Side-chain swaps in a minibinder against an H-family small, acid-soluble spore protein

The target is a small, acid-soluble spore protein of the H family, from Bacillota.

Target sequence: MDRQTAEQIMKAPEKIEVQYQDVPVWIESVNETSAEVSVIGTKHRMKVPLSELEYTGRPIEAENIYGMQVEPE

Starting binder sequence: SLSDKKMAKLIENHKNRMDAIAPKIIAMGLSVKEKKKLIDRHAKTFENILIKKAKSAKQRKAVKSVFKALAVIHKHEIRVAAQ

Computed backbone of the complex, before any changes:
């Protein structure tokens, strides 16, 4: 994706799902050619090229750890 | 059967073990390709252990998703360290 698209996703009031190599990530910050992303459910952060990020076009579902909803009331 | 909370704890424990293994693999005197292969093998091993304990499709999906993500994360770290 380009920088302008990544910035629009970051400015959105809801977090929009982005993927890196088929893994869902949040965009935390964006530079000229790269983004710092966090991997959903893992707390891992990594810096990746913007060209390797893909916009899925859907709003994020309820946040869960490891792909499960593990916090009962 | 195995509760979602207990499965989540098992996933977290095995994730932490894999996170501890990854820097040891990065420090090996192996090629990038060989290091990535070792990451994939460890991720698959932990995934298989937890798949055998899973009691629902939801639990199996969670296990597969986490260890796919960990393999991607640690292979990215290998690529960065090789730069």
């Amino acid at each position: 994706m380009d920088r302008q698209t990544a910035e629009q996703i970051m400015k959105a009031p809801e977090k929009i799902e982005v993927q890196y190599q088929d893994v869902p990530v949040w965009i935390e910050s964006v530079n000229e050619t790269s983004a710092e992303v966090s991997v959903i459910g893992t707390k891992h952060r990594m810096k990746v090229p913007l060209s390797e990020l893909e916009y899925t076009g859907r709003p994020i579902e309820a946040e869960n750890i490891y792909g499960m909803q593990v916090e009962p009331e | 059967s195995l509760s979602d909370k207990k499965m989540a704890k098992l996933i977290e424990n095995h994730k932490n073990r894999m996170d501890a293994i990854a820097p040891k693999i990065i420090a090996m005197g192996l090629s990038v390709k060989e290091k990535k292969k070792l990451i994939d093998r460890h991720a698959k091993t932990f995934e298989n252990i937890l798949i055998k304990k899973a009691k629902s499709a939801k639990q199996r999906k969670a296990v597969k998703s986490v260890f796919k993500a960990l393999a991607v994360i640690h292979k990215h770290e290998i690529r960065v360290a090789a730069q």

All structures and changes in binding described here are computed predictions, and none has been measured.

1. The first variant combines V66Y, A69I and R79H in the binder's third helix, and predicted affinity is lower than for the starting design. Neither sequence has a reliable placement on the target, so contacts cannot explain the difference. The starting sequence remains the working design.

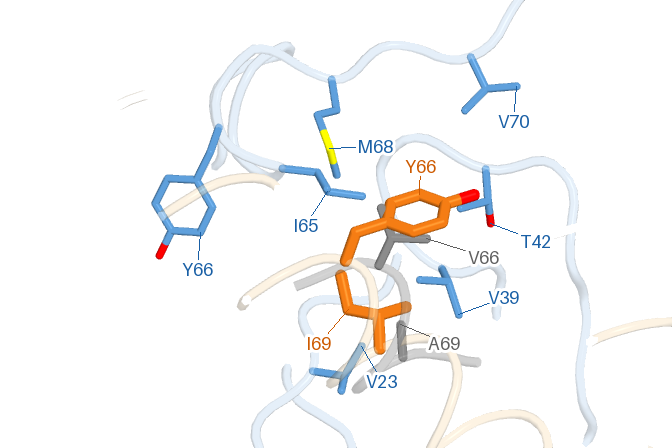
The A69I and V66Y swaps, with old side chains in gray, new ones in orange, and target residues including Val23, Val39, Thr42 and Ile65 in blue. These views use one predicted model apiece and draw its polar contacts as dashes; a bond that most other predictions lack is treated as absent in the text.

2. With I11Y in the first helix and K68Y and H76L in the third, predicted affinity is again lower. The binder's position is still uncertain, leaving no dependable contacts to interpret, and the swaps are dropped.

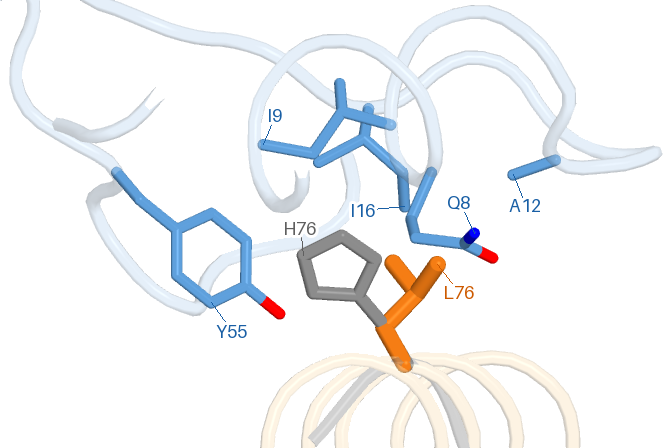
H76L, with the old binder laid onto the new pose, near target Gln8, Ile9, Ala12, Ile16 and Tyr55.

3. The single swap I73V, in the third helix, improves the modelled interface. The binder now adopts a well-defined pose, with its Val73 against target Val39 and His44. Valine is branched and hydrophobic like isoleucine but one carbon smaller, which suggests that this patch has limited room. The variant becomes the working design.

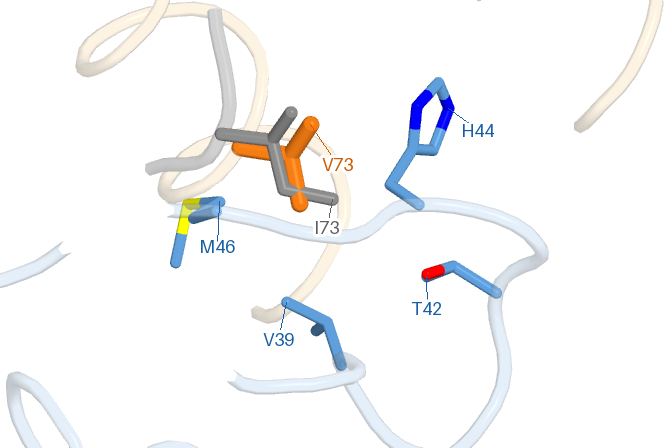
I73V among target Val39, Thr42, His44 and Met46.

4. When D19E, A62E and K68T are made together, predicted affinity is far lower. In the working design, binder Asp19 hydrogen-bonds to target His44, binder Ala62 rests on target Met68, and binder Lys68 lies along target Asp22 and Val23. With all three changed, the defined pose is lost. A charged glutamate may suit the nonpolar methionine poorly, but any of the swaps could be responsible, and none is kept.

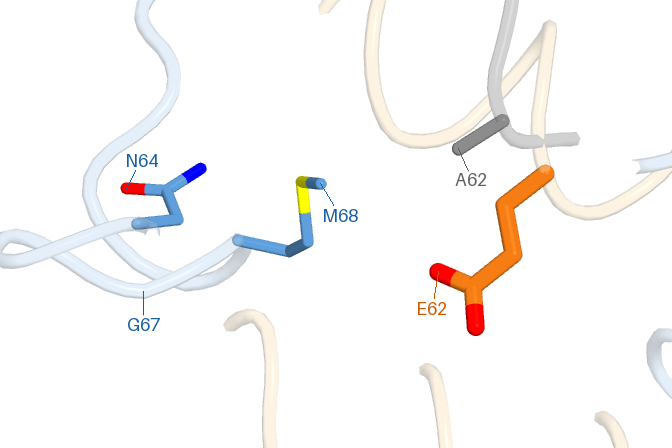
A62E beside target Asn64, Gly67 and Met68.

5. Pairing I49S in the second helix with S65A in the third improves the modelled interface. Binder position 49 makes no lasting contact with the target in either form. Binder Ala65 sits against target Tyr66, a contact the serine lacks, and binder Val73 now also reaches target Met46. Alanine favors a helix and offers the aromatic ring a nonpolar methyl group, a plausible benefit, although the two swaps are not tested apart. Both are carried forward.

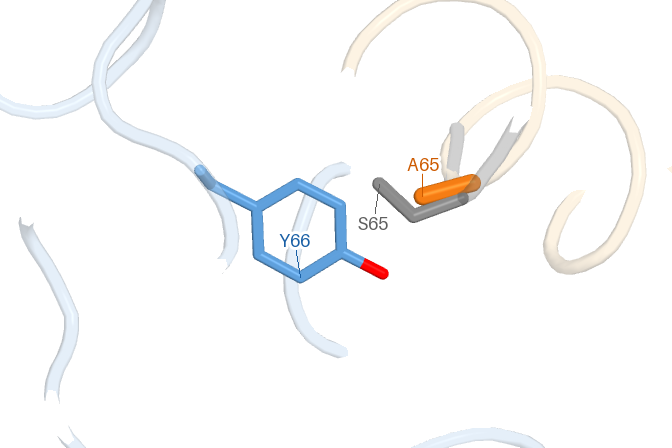
S65A next to target Tyr66.

6. T45R, in the second helix, leaves predicted affinity about the same. Neither threonine nor arginine engages the target from this position, which is consistent with the neutral result. The working design keeps Thr45.

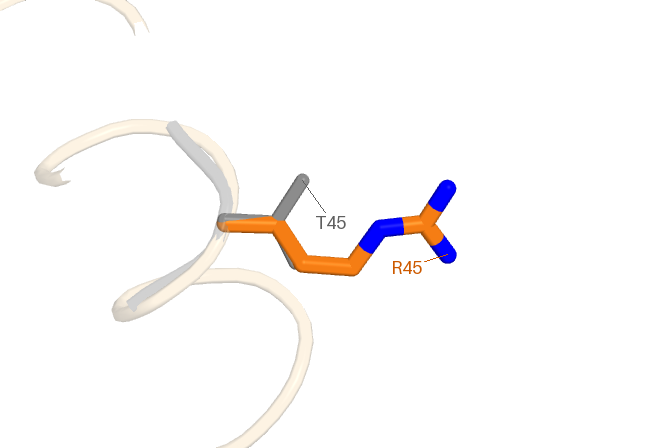
T45R, with no target residue near enough to be drawn.

7. After K15R in the first helix, predicted affinity is essentially unchanged. Arginine preserves the lysine's hydrogen bond to the backbone of target Gly41, but its positive charge lies close to that of target Lys43. One long cationic side chain appears to serve about as well as the other, and the swap is not adopted.

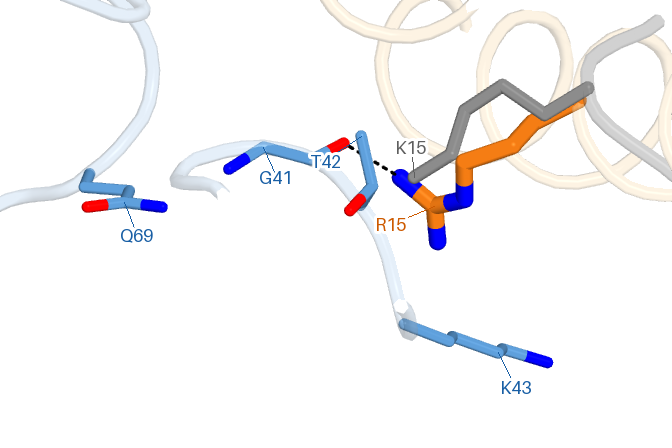
K15R near target Gly41, Thr42, Lys43 and Gln69.

8. K15S, at the same position, gives higher predicted affinity. Serine gives up the hydrogen bond to target Gly41 and makes no stable contact of its own, while binder Arg79 gains a salt bridge to target Glu52. Removing a long positive side chain from the vicinity of target Lys43 may let the binder settle more comfortably, a relief that arginine would not provide. Ser15 enters the working design.

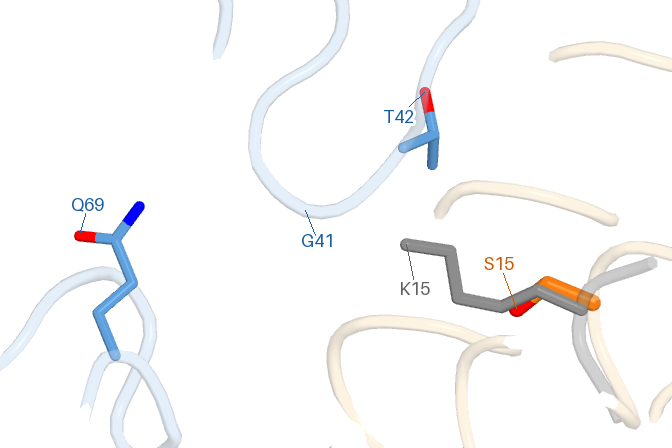
K15S near target Gly41, Thr42 and Gln69.

9. The first-helix swap K6R makes no appreciable difference to predicted affinity. The charge is conserved, and neither side chain has a persistent partner on the target. The working design retains Lys6.

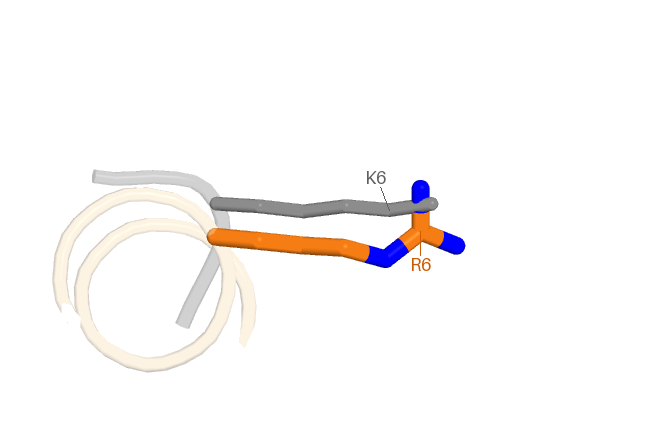
K6R, with no target residue within drawing distance.

10. Combining K6R and T45R with K61R in the third helix also leaves predicted affinity about level. None of these positions holds a contact with the target before or after. Elsewhere, binder Val72 parts from target Gln21, and the salt bridge between binder Arg79 and target Glu52 disappears, so neither interaction seems essential. The swaps are set aside.

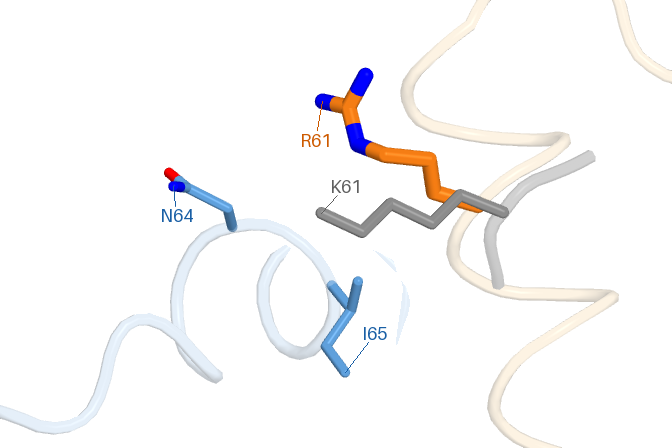
K61R with target Asn64 and Ile65.

11. With M7E and K24D in the first helix and A43I in the second, the modelled interface improves. The contacts do not explain why. Binder Met7 lies against target Met68 whereas Glu7 does not, and binder positions 24 and 43 stay out of the interface. Binder Ala8 also loses its packing against target Met68, and binder Arg79 its bridge to target Glu52. A less positive overall charge or a change within the binder's fold might contribute. All three swaps join the working design.

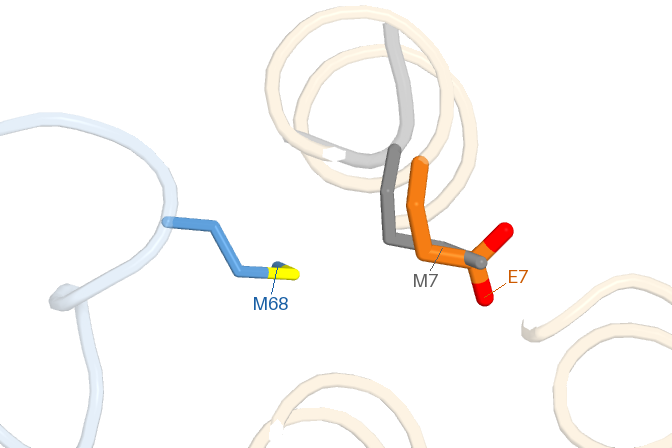
M7E beside target Met68.

12. The modelled interface deteriorates with H74L, in the third helix. Histidine and leucine each only graze target His44, but the hydrogen bond from binder Lys68 to the backbone of target Asp22 is lost. The effect therefore appears indirect, perhaps through a small change in how the helix sits. The working design keeps His74.

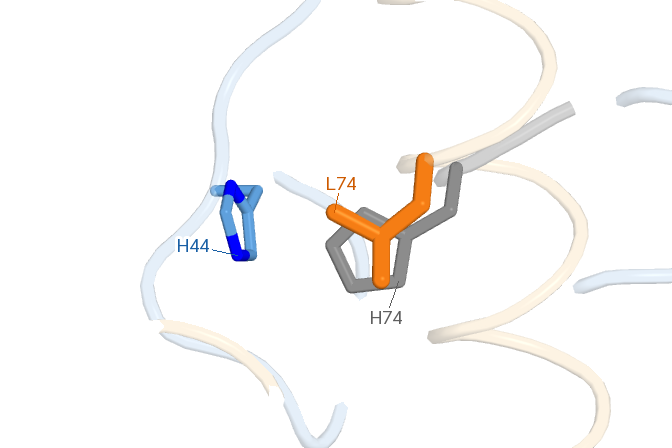
H74L next to target His44.

13. L2F, near the binder's N-terminus, has little effect on predicted affinity. Binder Leu2 leans on target Glu73, and phenylalanine does not maintain that contact. A nonpolar side chain against a charged residue at the target's end probably contributes little. The swap is not retained.

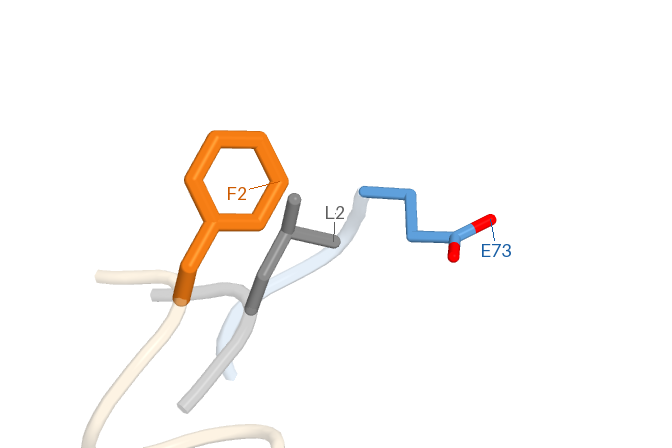
L2F near target Glu73.

14. A variant carrying S1K, Q59I and H74S has far lower predicted affinity. Binder positions 1 and 74 lose their light contacts with target Glu71 and His44, respectively, and binder Ile59 merely brushes target Met68, against which Gln59 packs. Binder Val72 also separates from target Gln21, and binder Val73 from target Met46. The Val72 loss is tolerated in variant 10, so looser packing at the two target methionines may matter more. No single swap can be blamed, and all are discarded.

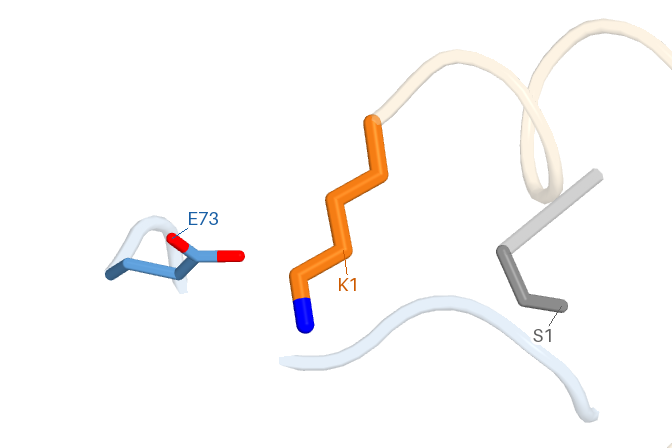
S1K, with the old binder laid onto the new pose, near target Glu73.

15. Predicted affinity holds roughly steady with N16A and E77Q. Binder Ala16 cannot form the hydrogen bond that Asn16 makes to target Lys43, while binder position 77 stays at the fringe of target His44. That bond seems dispensable, unless another effect of the pair offsets its loss. The working design is unchanged.

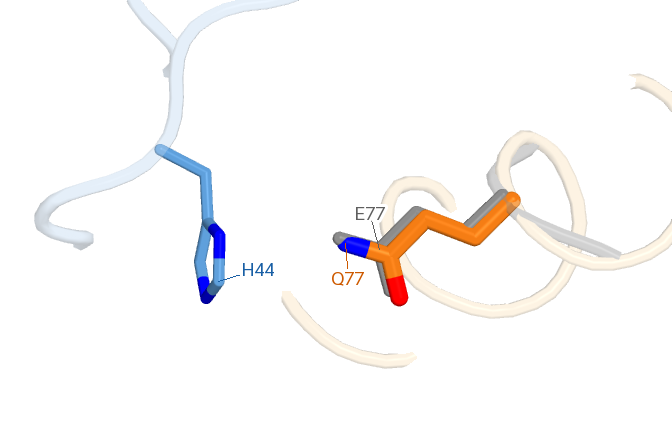
E77Q beside target His44.

16. The combination of A8K, D19E and Q83S gives lower predicted affinity. Binder Lys8 lies against target Gly67, replacing the alanine's faint contacts with target Met68 and Gln69. Binder Glu19 keeps both the hydrogen bond and the packing with target His44, and the binder's terminal position 83 remains unengaged. The bond from binder Lys68 to the backbone of target Asp22 is again lost, which may account for the decline but cannot be traced to one swap. None is carried forward.

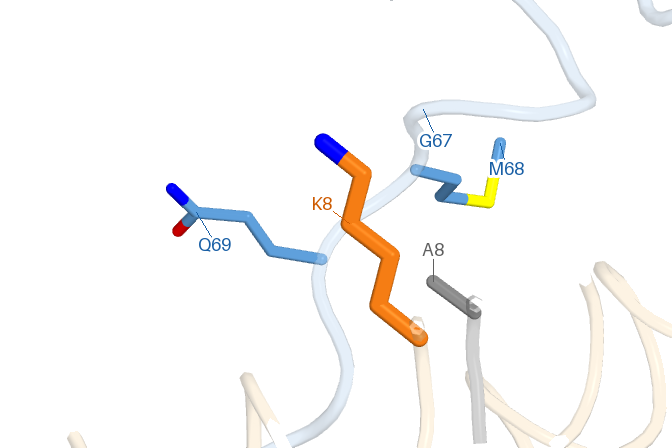
A8K with target Gly67, Met68 and Gln69.

17. With S1D and V66K, the modelled interface deteriorates. Binder position 1 loses its marginal contact with target Glu71. Binder Val66 only skims target Gly41, Thr42 and Ile65, whereas Lys66 presses against that glycine and hydrogen-bonds to its backbone. However, the binder shifts, and its Lys68 loses the bond to target Asp22. Accommodating the longer side chain may cost more than the new bond returns, although S1D could also contribute. The working design stands.

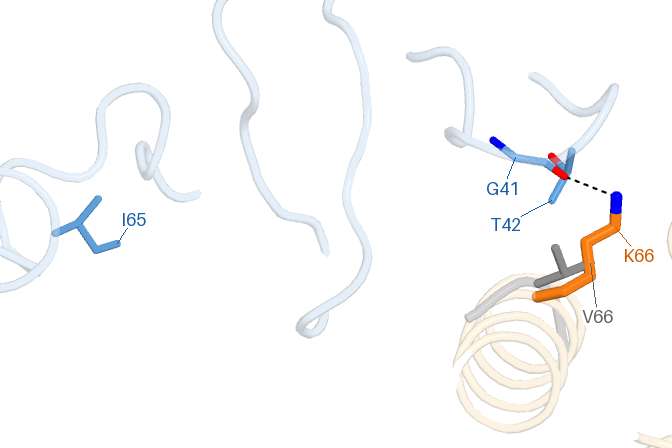
V66K among target Gly41, Thr42 and Ile65.

The best design overall is variant 11, which carries M7E, K15S, K24D, A43I, I49S, S65A and I73V. Its interface is modelled with confidence, and its predicted affinity is far higher than that of the starting design.

Final binder sequence: SLSDKKEAKLIENHSNRMDAIAPDIIAMGLSVKEKKKLIDRHIKTFENSLIKKAKSAKQRKAVKAVFKALAVVHKHEIRVAAQ

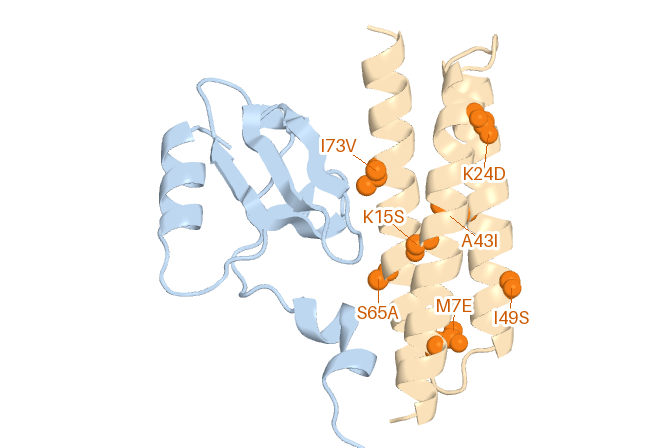
The final complex, with the target in pale blue, the binder in pale orange, and side chains that differ from the start as orange spheres.

The predictions favor an interface carried mainly by the binder's third helix, with compact nonpolar side chains at its center. Binder position 73 does better with valine than isoleucine and meets target Val39, His44 and Met46. Nearby, binder Val72 covers target Tyr20, Gln21 and Val23, and binder Leu70 rests on target Thr42. Target Met68 forms a second anchor, surrounded by binder Asp4, Lys58, Gln59 and the small Ala62.

Hydrogen-bonding side chains flank this center. Binder Asp19 bonds to target His44, binder Arg79 to target Tyr20, and binder His76 to the backbone of target Lys47 while lying against target Met46. The bond from binder Lys68 to the backbone of target Asp22 looks especially worth preserving, since its loss repeatedly accompanies lower predicted affinity.

The predictions also favor a small serine over lysine or arginine at binder position 15, and histidine over leucine at binder position 74. More tentatively, because the evidence comes from combined swaps, they argue against disturbing the residues around target Met68 or placing long or bulky side chains at binder positions 8, 62 and 66.